Researcher: The target is the carrier domain of mitochondrial acyl carrier protein from Saccharomyces cerevisiae: DQVSQRVIDVIKAFDKNSPNIANKQISSDTQFHKDLGLDSLDTVELLVAIEEEFDIEIPDKVADELRSVGETVDYIASNP

The starting nanobody, numbered sequentially, is: DVQLVESGGGSVQAGGSLRLSCAASGKDLNILLMGWFRQAPGKEREGVAAGRTRRDKTYYADSVKGRFTVSLDNAENTVYLQMNSLKPEDTALYYCAALVPRPGVGGYNPFKLYWGQGTQVTVSS

Computed backbone of the complex, before any changes:
């Protein structure tokens, strides 16, 4: 749906990891570290970008626990 | 269009300290996050430390926690990295990075990560 697609679009716009992300199929099961190769600071950058995209604030404790696309989408949908 | 200028790199003996600075300049700076990455010869670039501009939150790689401190001066759009208790394995080219929202258009790339040219840190045993 719209939330999922917007999250995926943010991930694909993330140009630090060059073409490795742009060509990957991304689903709710996709994990930031395991599947996309993002280290902990990469993930921070991504979640900051997501906060800006959705105009929300993700508490630091929650941000530390979000490991996948689906978990991130679920959080956004539950905290409009 | 953002320009990042690093300074403060150099050579030091193990156990020593260095302080890196990186100043951002450009039009309509709305920086969300500033930080430091490093790359040693033959290794992939890795994140070192970062700080958020909109709230007092910092992040560190496990390998530098307790030794490095990142700080931001939002009025000057400048990030600092205080590096204490340096080890030979800290030897690398250190890059400043800034995460910036792209100016509003119906674009598909809402963010840009800007990079400096890097400053060399060399730690002798």
């Amino acid at each position: 749906d719209q939330v999922s697609q917007r999250v995926i679009d943010v991930i694909k716009a993330f140009d630090k990891n060059s073409p490795n992300i742009a060509n990957k199929q991304i689903s709710s099961d996709t994990q930031f570290h395991k599947d996309l190769g993002l280290d902990s600071l990469d993930t921070v950058e991504l979640l900051v970008a997501i906060e800006e995209e959705f105009d929300i604030e993700i508490p630091d404790k929650v941000a530390d626990e979000l490991r996948s696309v689906g978990e991130t989408v679920d959080y956004i949908a539950s905290n409009p | 269009d953002v320009q990042l200028v690093e300074s403060g790199g150099g050579s030091v003996q193990a156990g020593g300290s260095l302080r890196l600075s990186c100043a951002a300049s450009g039009k309509d700076l709305n920086i969300l996050l500033m930080g430091w990455f490093r790359q040693a010869p033959g290794k992939e670039r890795e994140g070192v430390a970062a700080g958020r501009t909109r709230r007092d939150k910092t992040y560190y790689a496990d390998s530098v926690k307790g030794r490095f401190t990142v700080s931001l001066d939002n009025a000057e759009n400048t990030v600092y990295l205080q590096m204490n208790s340096l080890k030979p394995e800290d030897t690398a080219l250190y890059y400043c990075a800034a995460l910036v929202p792209r100016p509003g258009v119906g674009g598909y790339n809402p963010f840009k990560l800007y990079w400096g040219q890097g400053t060399q840190v060399t730690v002798s045993s």

Modeller: All structures and binding effects here come from computation, not measurement.

Researcher: Could Leu33 to Met in CDR1, with Lys112 to Glu and Leu113 to Arg in CDR3, cost the binder some grip?

Modeller: No, the predicted grip tightens, and this becomes the incumbent. Leu113 lay against target Glu45; Arg113 forms salt bridges with target Asp15, Asp42 and Glu45, plus a backbone hydrogen bond with Phe14. Residue 112, formerly grazing target Asp15, now pairs with Lys16. Met33 keeps target Glu45 and adds Val48. Charge matching probably helps, though no mutation is isolated.

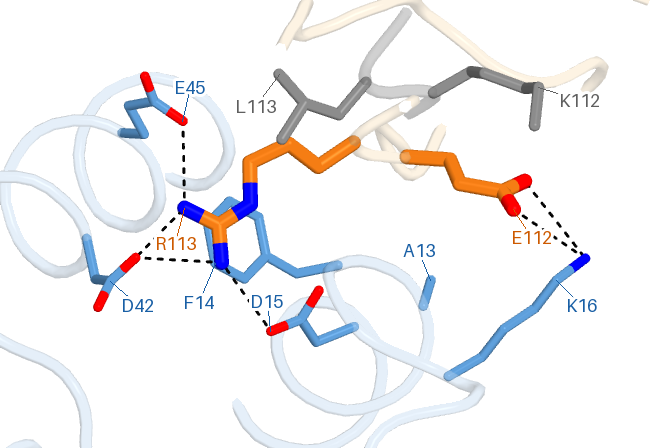
Leu113 to Arg and Lys112 to Glu, old side chains gray and new orange, with target Asp15, Lys16, Asp42 and Glu45 in blue. These views use one predicted model apiece and draw its polar contacts as dashes; the text follows the consensus of the predictions, so the two can differ.

Researcher: Is the Ala50 to Thr variant going to bind worse?

Modeller: No, far better in the prediction, and it is carried forward. This CDR2 alanine touched target Leu41; threonine instead rests against target Glu45 and hydrogen-bonds to it. Its hydroxyl plausibly satisfies a carboxylate that loses water on binding.

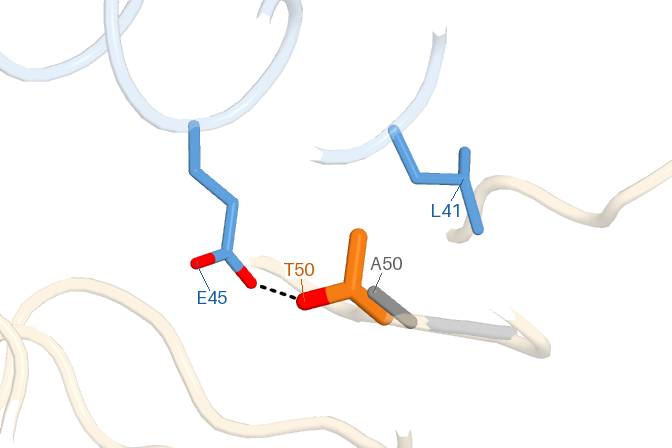
Ala50 to Thr, with target Leu41 and Glu45.

Researcher: Is Arg54 to Lys, with Glu112 to Asp and Arg113 to Phe, an improvement or a regression?

Modeller: A large predicted regression. Lys54 in CDR2 keeps the bridge to target Glu52, but the shorter Asp112 loses target Lys16. Phe113 still touches target Phe14 but cannot pair with the surrounding acids. The lost salt bridges are the likely cost.

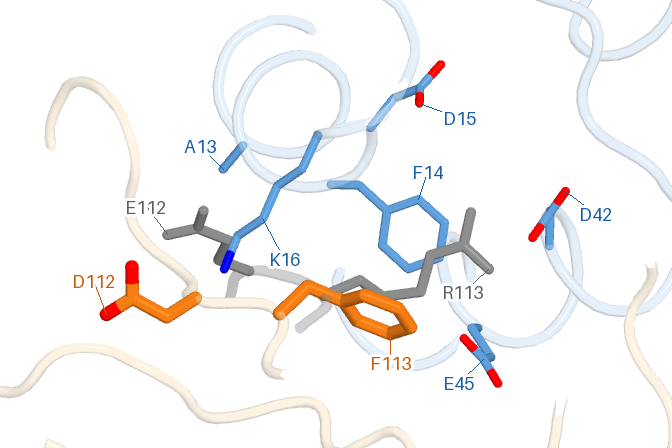
Arg113 to Phe and Glu112 to Asp, with target Phe14, Lys16 and Glu45.

Researcher: Do Tyr59 to Asp and Phe111 to Leu make the binder stickier?

Modeller: No, much less sticky, as modelled. Asp59 in CDR2 retains target Val44 but sits near target Asp64, probably repelling it. Leu111 in CDR3 keeps target Glu52 and adds Val48 and Ala49, yet the pose shifts and binder Thr50 loses its hydrogen bond.

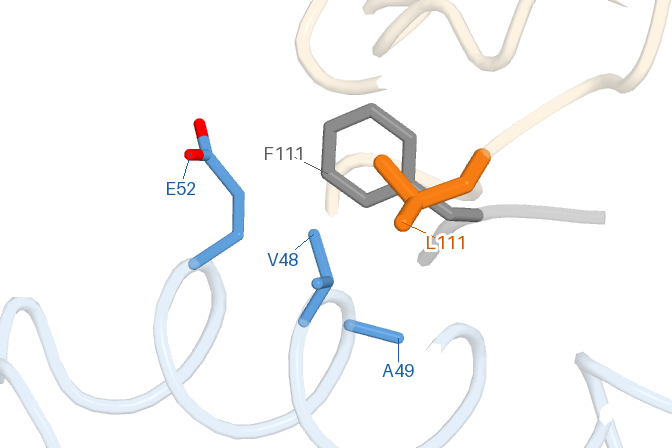
Phe111 to Leu, with target Val48, Ala49 and Glu52.

Researcher: With Pro110 to Ile and Arg113 to Asn, is binding tighter or looser than the incumbent's?

Modeller: Far looser, by prediction. Either CDR3 residue at 110 touches target Ala13. The short, neutral Asn113 only grazes target Phe14 and Glu45, and the missing salt bridges seem the likelier cause.

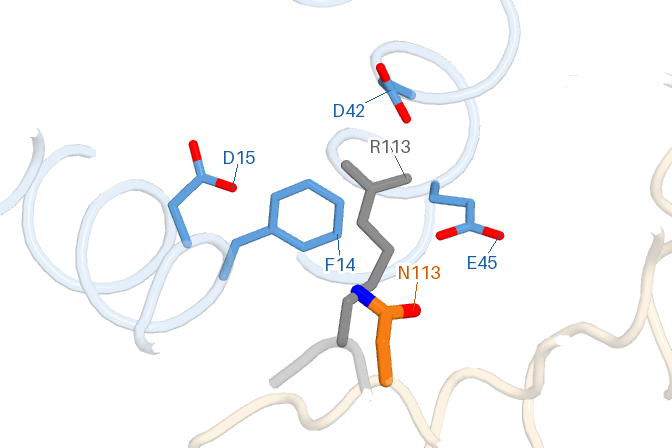
Arg113 to Asn, with target Phe14, Asp15, Asp42 and Glu45.

Researcher: Would Leu32 to Val and Met33 to His make the binder better?

Modeller: Probably not; predicted binding is worse. Residue 32 in CDR1 trades target Val48 for Glu52. His33 keeps methionine's partners, but binder Thr50 loses its bond to target Glu45, perhaps disturbed by the rigid ring.

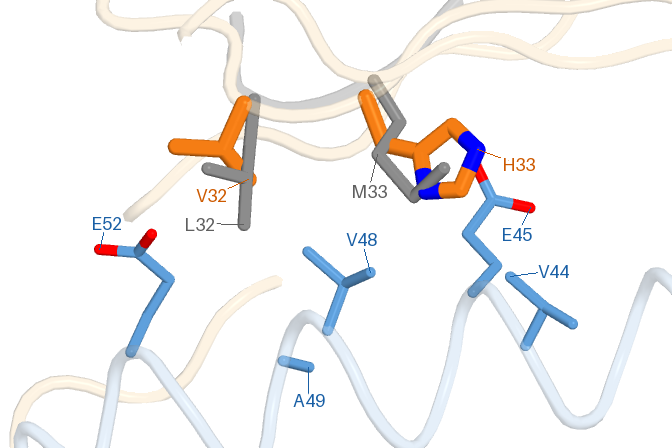
Met33 to His and Leu32 to Val, with target Glu45, Val48 and Glu52.

Researcher: Could Arg54 to Tyr and Leu99 to Gly cost some grip?

Modeller: Yes, the predicted grip loosens greatly, and no reliable pose emerges. Arg54 paired with target Glu52, and Leu99 in CDR3 leaned on target Phe14. Tyrosine lacks the charge and glycine the side chain, so either loss might matter.

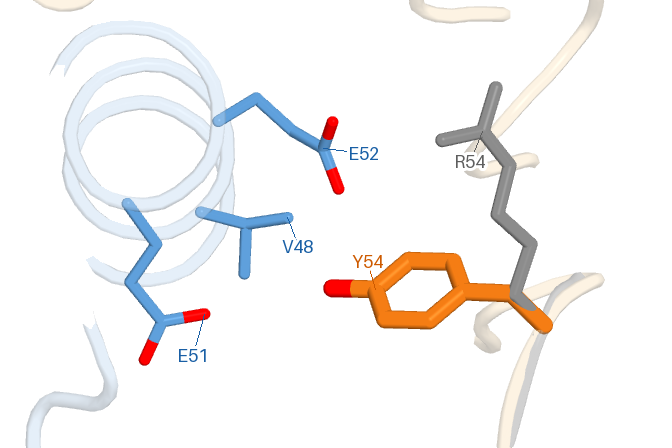
Arg54 to Tyr, laid onto the earlier pose, with target Glu51 and Glu52.

Researcher: Is the variant with Thr50 to Pro and Phe111 to Arg going to bind worse?

Modeller: Yes, far worse in the model, with its placement uncertain. Proline cannot donate threonine's hydrogen bond to target Glu45 and may distort the strand. Phe111 touched target Glu52, but whether arginine pairs there is unknown.

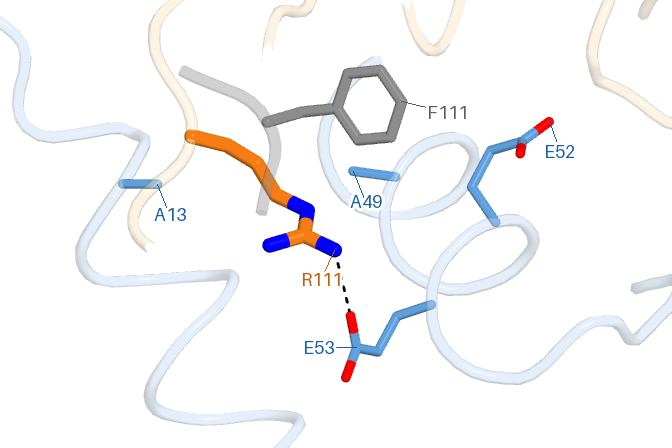
Phe111 to Arg, with target Ala49, Glu52 and Glu53.

Researcher: Are Arg55 to Tyr, Tyr59 to Val and Arg102 to Pro an improvement or a regression?

Modeller: A predicted regression. Tyr55 in CDR2 gives up the bridge to target Glu57. That may outweigh Val59 reaching target Leu41 as well as Val44, and Pro102 in CDR3 removing a like charge near target Lys16.

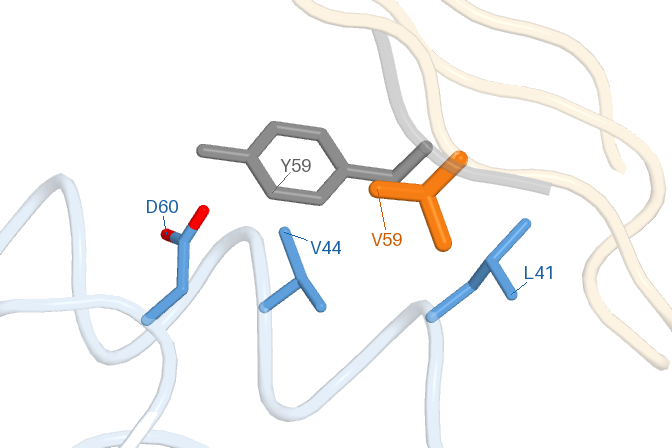
Tyr59 to Val, with target Leu41, Val44 and Asp60.

Researcher: Does Asn109 to Lys make the binder stickier?

Modeller: No, it is computed to be less sticky. Neither residue at this CDR3 position holds a lasting target contact, so the contacts don't explain it.

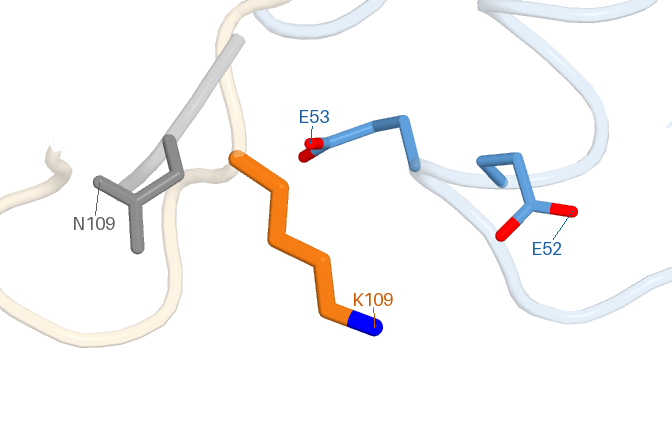
Asn109 to Lys, with target Glu52 and Glu53.

Researcher: Do Leu32 to Phe, Arg102 to Ile and Pro110 to Val give a tighter or a looser binder?

Modeller: A far looser one is predicted. Residue 32 moves from target Val48 to Glu52, Ile102 drops the charge near target Lys16, and Val110 keeps target Ala13. Poorer nonpolar packing or losing proline's stiffness could be responsible.

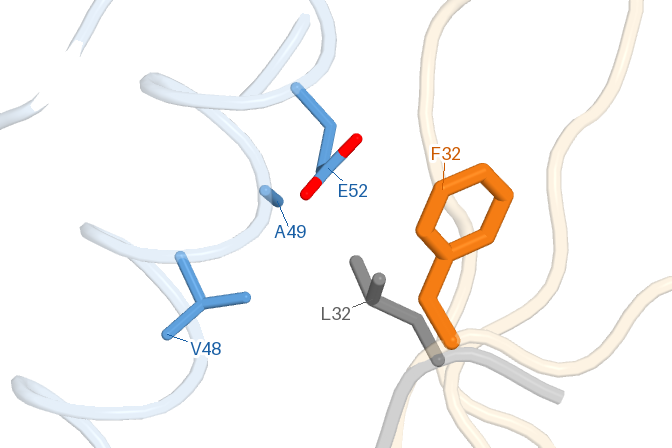
Leu32 to Phe, with target Val48 and Glu52.

Researcher: Would Leu32 to Trp, Arg102 to Leu and Phe111 to Thr make it better?

Modeller: Probably not; modelled binding is far worse. Trp32 also exchanges target Val48 for Glu52, and Leu102 finds no steady partner. Thr111 gains a backbone hydrogen bond to target Phe14 but leaves Glu52. The binder may have too much bulk at 32 or too little at 111.

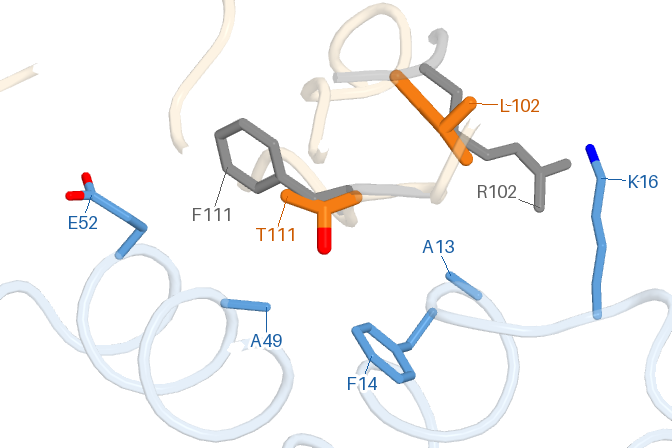
Phe111 to Thr and Arg102 to Leu, with target Phe14, Lys16 and Glu52.

Researcher: Could Met33 to Lys, Arg52 to His and Glu112 to Phe weaken the grip?

Modeller: Yes, the computed grip loosens sharply, leaving no dependable pose. Arg52 in CDR2 paired with target Glu51, and Glu112 with target Lys16. Those binder charges probably both vanish, while lysine brings charge where methionine met target Val48.

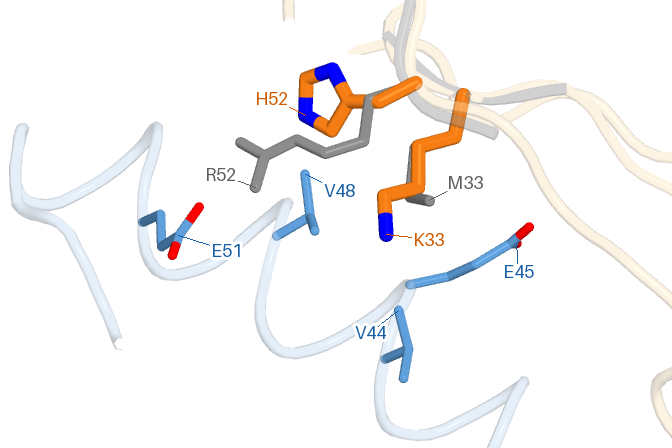
Met33 to Lys and Arg52 to His, laid onto the earlier pose, with target Val48 and Glu51.

Researcher: Is the Arg113 to Gln variant going to bind worse?

Modeller: Yes, far worse, by prediction. Glutamine still touches target Phe14 and hydrogen-bonds to Glu45, but loses the backbone bond and the bridges to target Asp15, Asp42 and Glu45. This trial isolates Arg113, suggesting that polarity cannot replace its charge and reach.

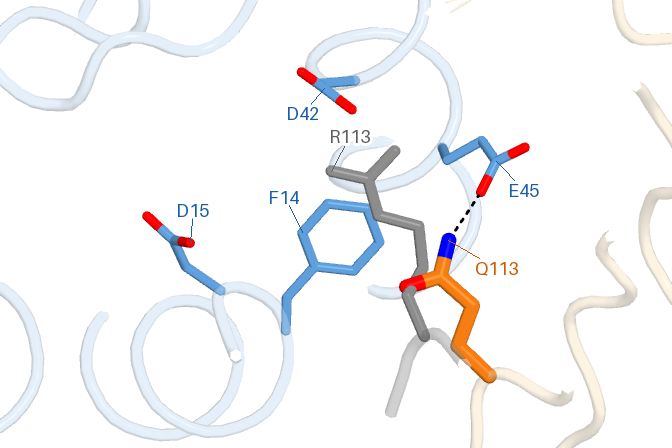
Arg113 to Gln, with target Phe14, Asp15, Asp42 and Glu45.

Researcher: Is Leu32 to Tyr with Thr50 to Asn an improvement or a regression?

Modeller: A large computed regression, without a trustworthy pose. Leu32 met target Val48 and Thr50 bonded to target Glu45. Asparagine can donate hydrogen bonds too, but its shape, or tyrosine's bulk, may not fit.

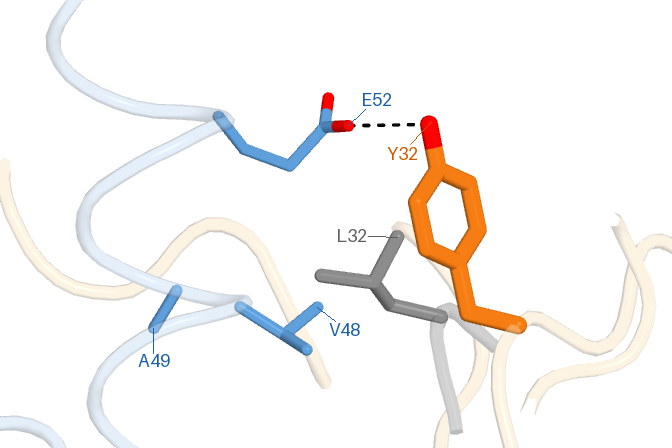
Leu32 to Tyr, with target Val48 and Glu52.

Researcher: Do Met33 to Asn and Arg52 to His make it stickier?

Modeller: No, it is expected to be much less sticky. Asn33 only brushes target Glu45 and Val48, while His52 keeps target Val48 but loses Glu51. Binder Thr50 and Arg113 also lose hydrogen bonds, so the disruption appears to spread.

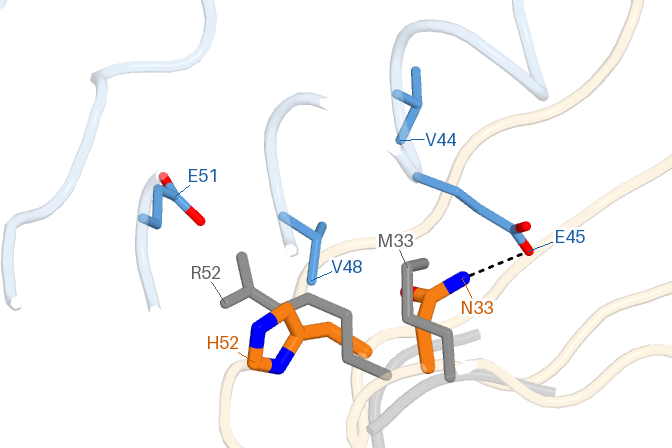
Met33 to Asn and Arg52 to His, with target Glu45, Val48 and Glu51.

Researcher: With Met33 to Phe, Lys57 to Arg and Tyr59 to Phe, is binding tighter or looser?

Modeller: Far looser in the prediction, with the pose unresolved. Lys57 in CDR2 paired with target Asp60, and Tyr59 touched target Val44. Their replacements are conservative, which casts suspicion on a rigid ring replacing the flexible Met33.

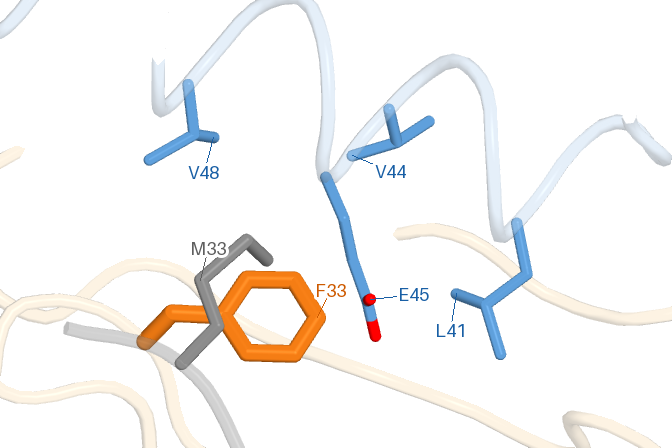
Met33 to Phe, with target Val44, Glu45 and Val48.

Researcher: Would Pro101 to Lys and Phe111 to His make the binder better?

Modeller: Probably, yes; predicted binding improves, making this the incumbent. In CDR3, Pro101 had no steady partner, and Lys101 just grazes target Glu52. His111 keeps target Glu52 and adds Ala49 and a backbone hydrogen bond to Phe14. Thr111 made that bond in a losing variant, so it guarantees nothing, and neither mutation earns sole credit.

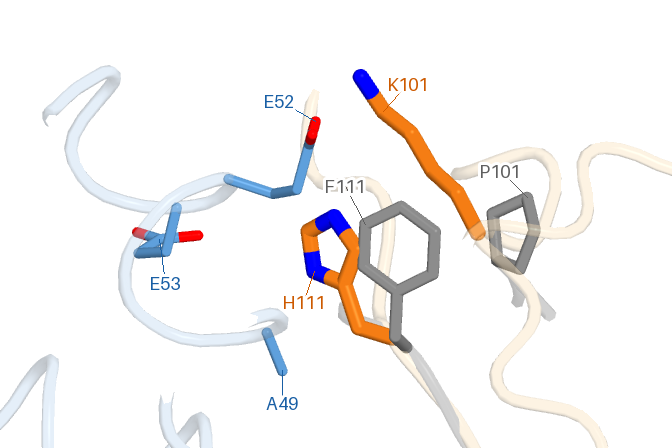
Phe111 to His and Pro101 to Lys, with target Ala49 and Glu52.

Researcher: Could Tyr59 to Phe cost some grip?

Modeller: No, the predicted grip stays about the same, and the incumbent stands. The ring still meets target Val44, so the lost hydrogen bond to target Asp60 seems dispensable.

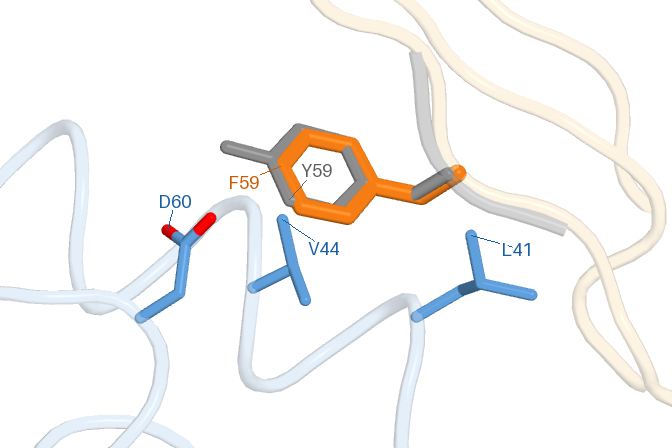
Tyr59 to Phe, with target Val44 and Asp60.

Researcher: Which design is best overall?

Modeller: The one combining Leu33 to Met, Ala50 to Thr, Pro101 to Lys, Phe111 to His, Lys112 to Glu and Leu113 to Arg, predicted to bind far better than the start: DVQLVESGGGSVQAGGSLRLSCAASGKDLNILMMGWFRQAPGKEREGVATGRTRRDKTYYADSVKGRFTVSLDNAENTVYLQMNSLKPEDTALYYCAALVKRPGVGGYNPHERYWGQGTQVTVSS

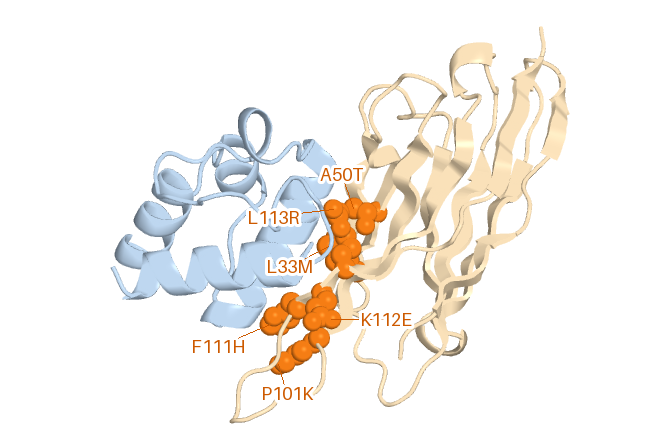
The final complex, target pale blue and binder pale orange, with mutated side chains as orange spheres.

Researcher: What does this target want from a binder?

Modeller: The predictions favor well-placed partners for its acids, most clearly binder Thr50 hydrogen-bonding to target Glu45, and binder Arg113 bridging target Asp15, Asp42 and Glu45. Grouped mutations suggest keeping binder arginines 52, 54 and 55 against target Glu51, Glu52 and Glu57, and binder Glu112 against target Lys16.

Around target Phe14, Val44, Val48 and Ala49, they favor a binder with Leu32, flexible Met33, Leu99, an aromatic ring at 59, and His111 together with Lys101. They disfavor neutral residues at 113, lysine at 109 and, less certainly, rings at 32 or 33 or an acid at 59.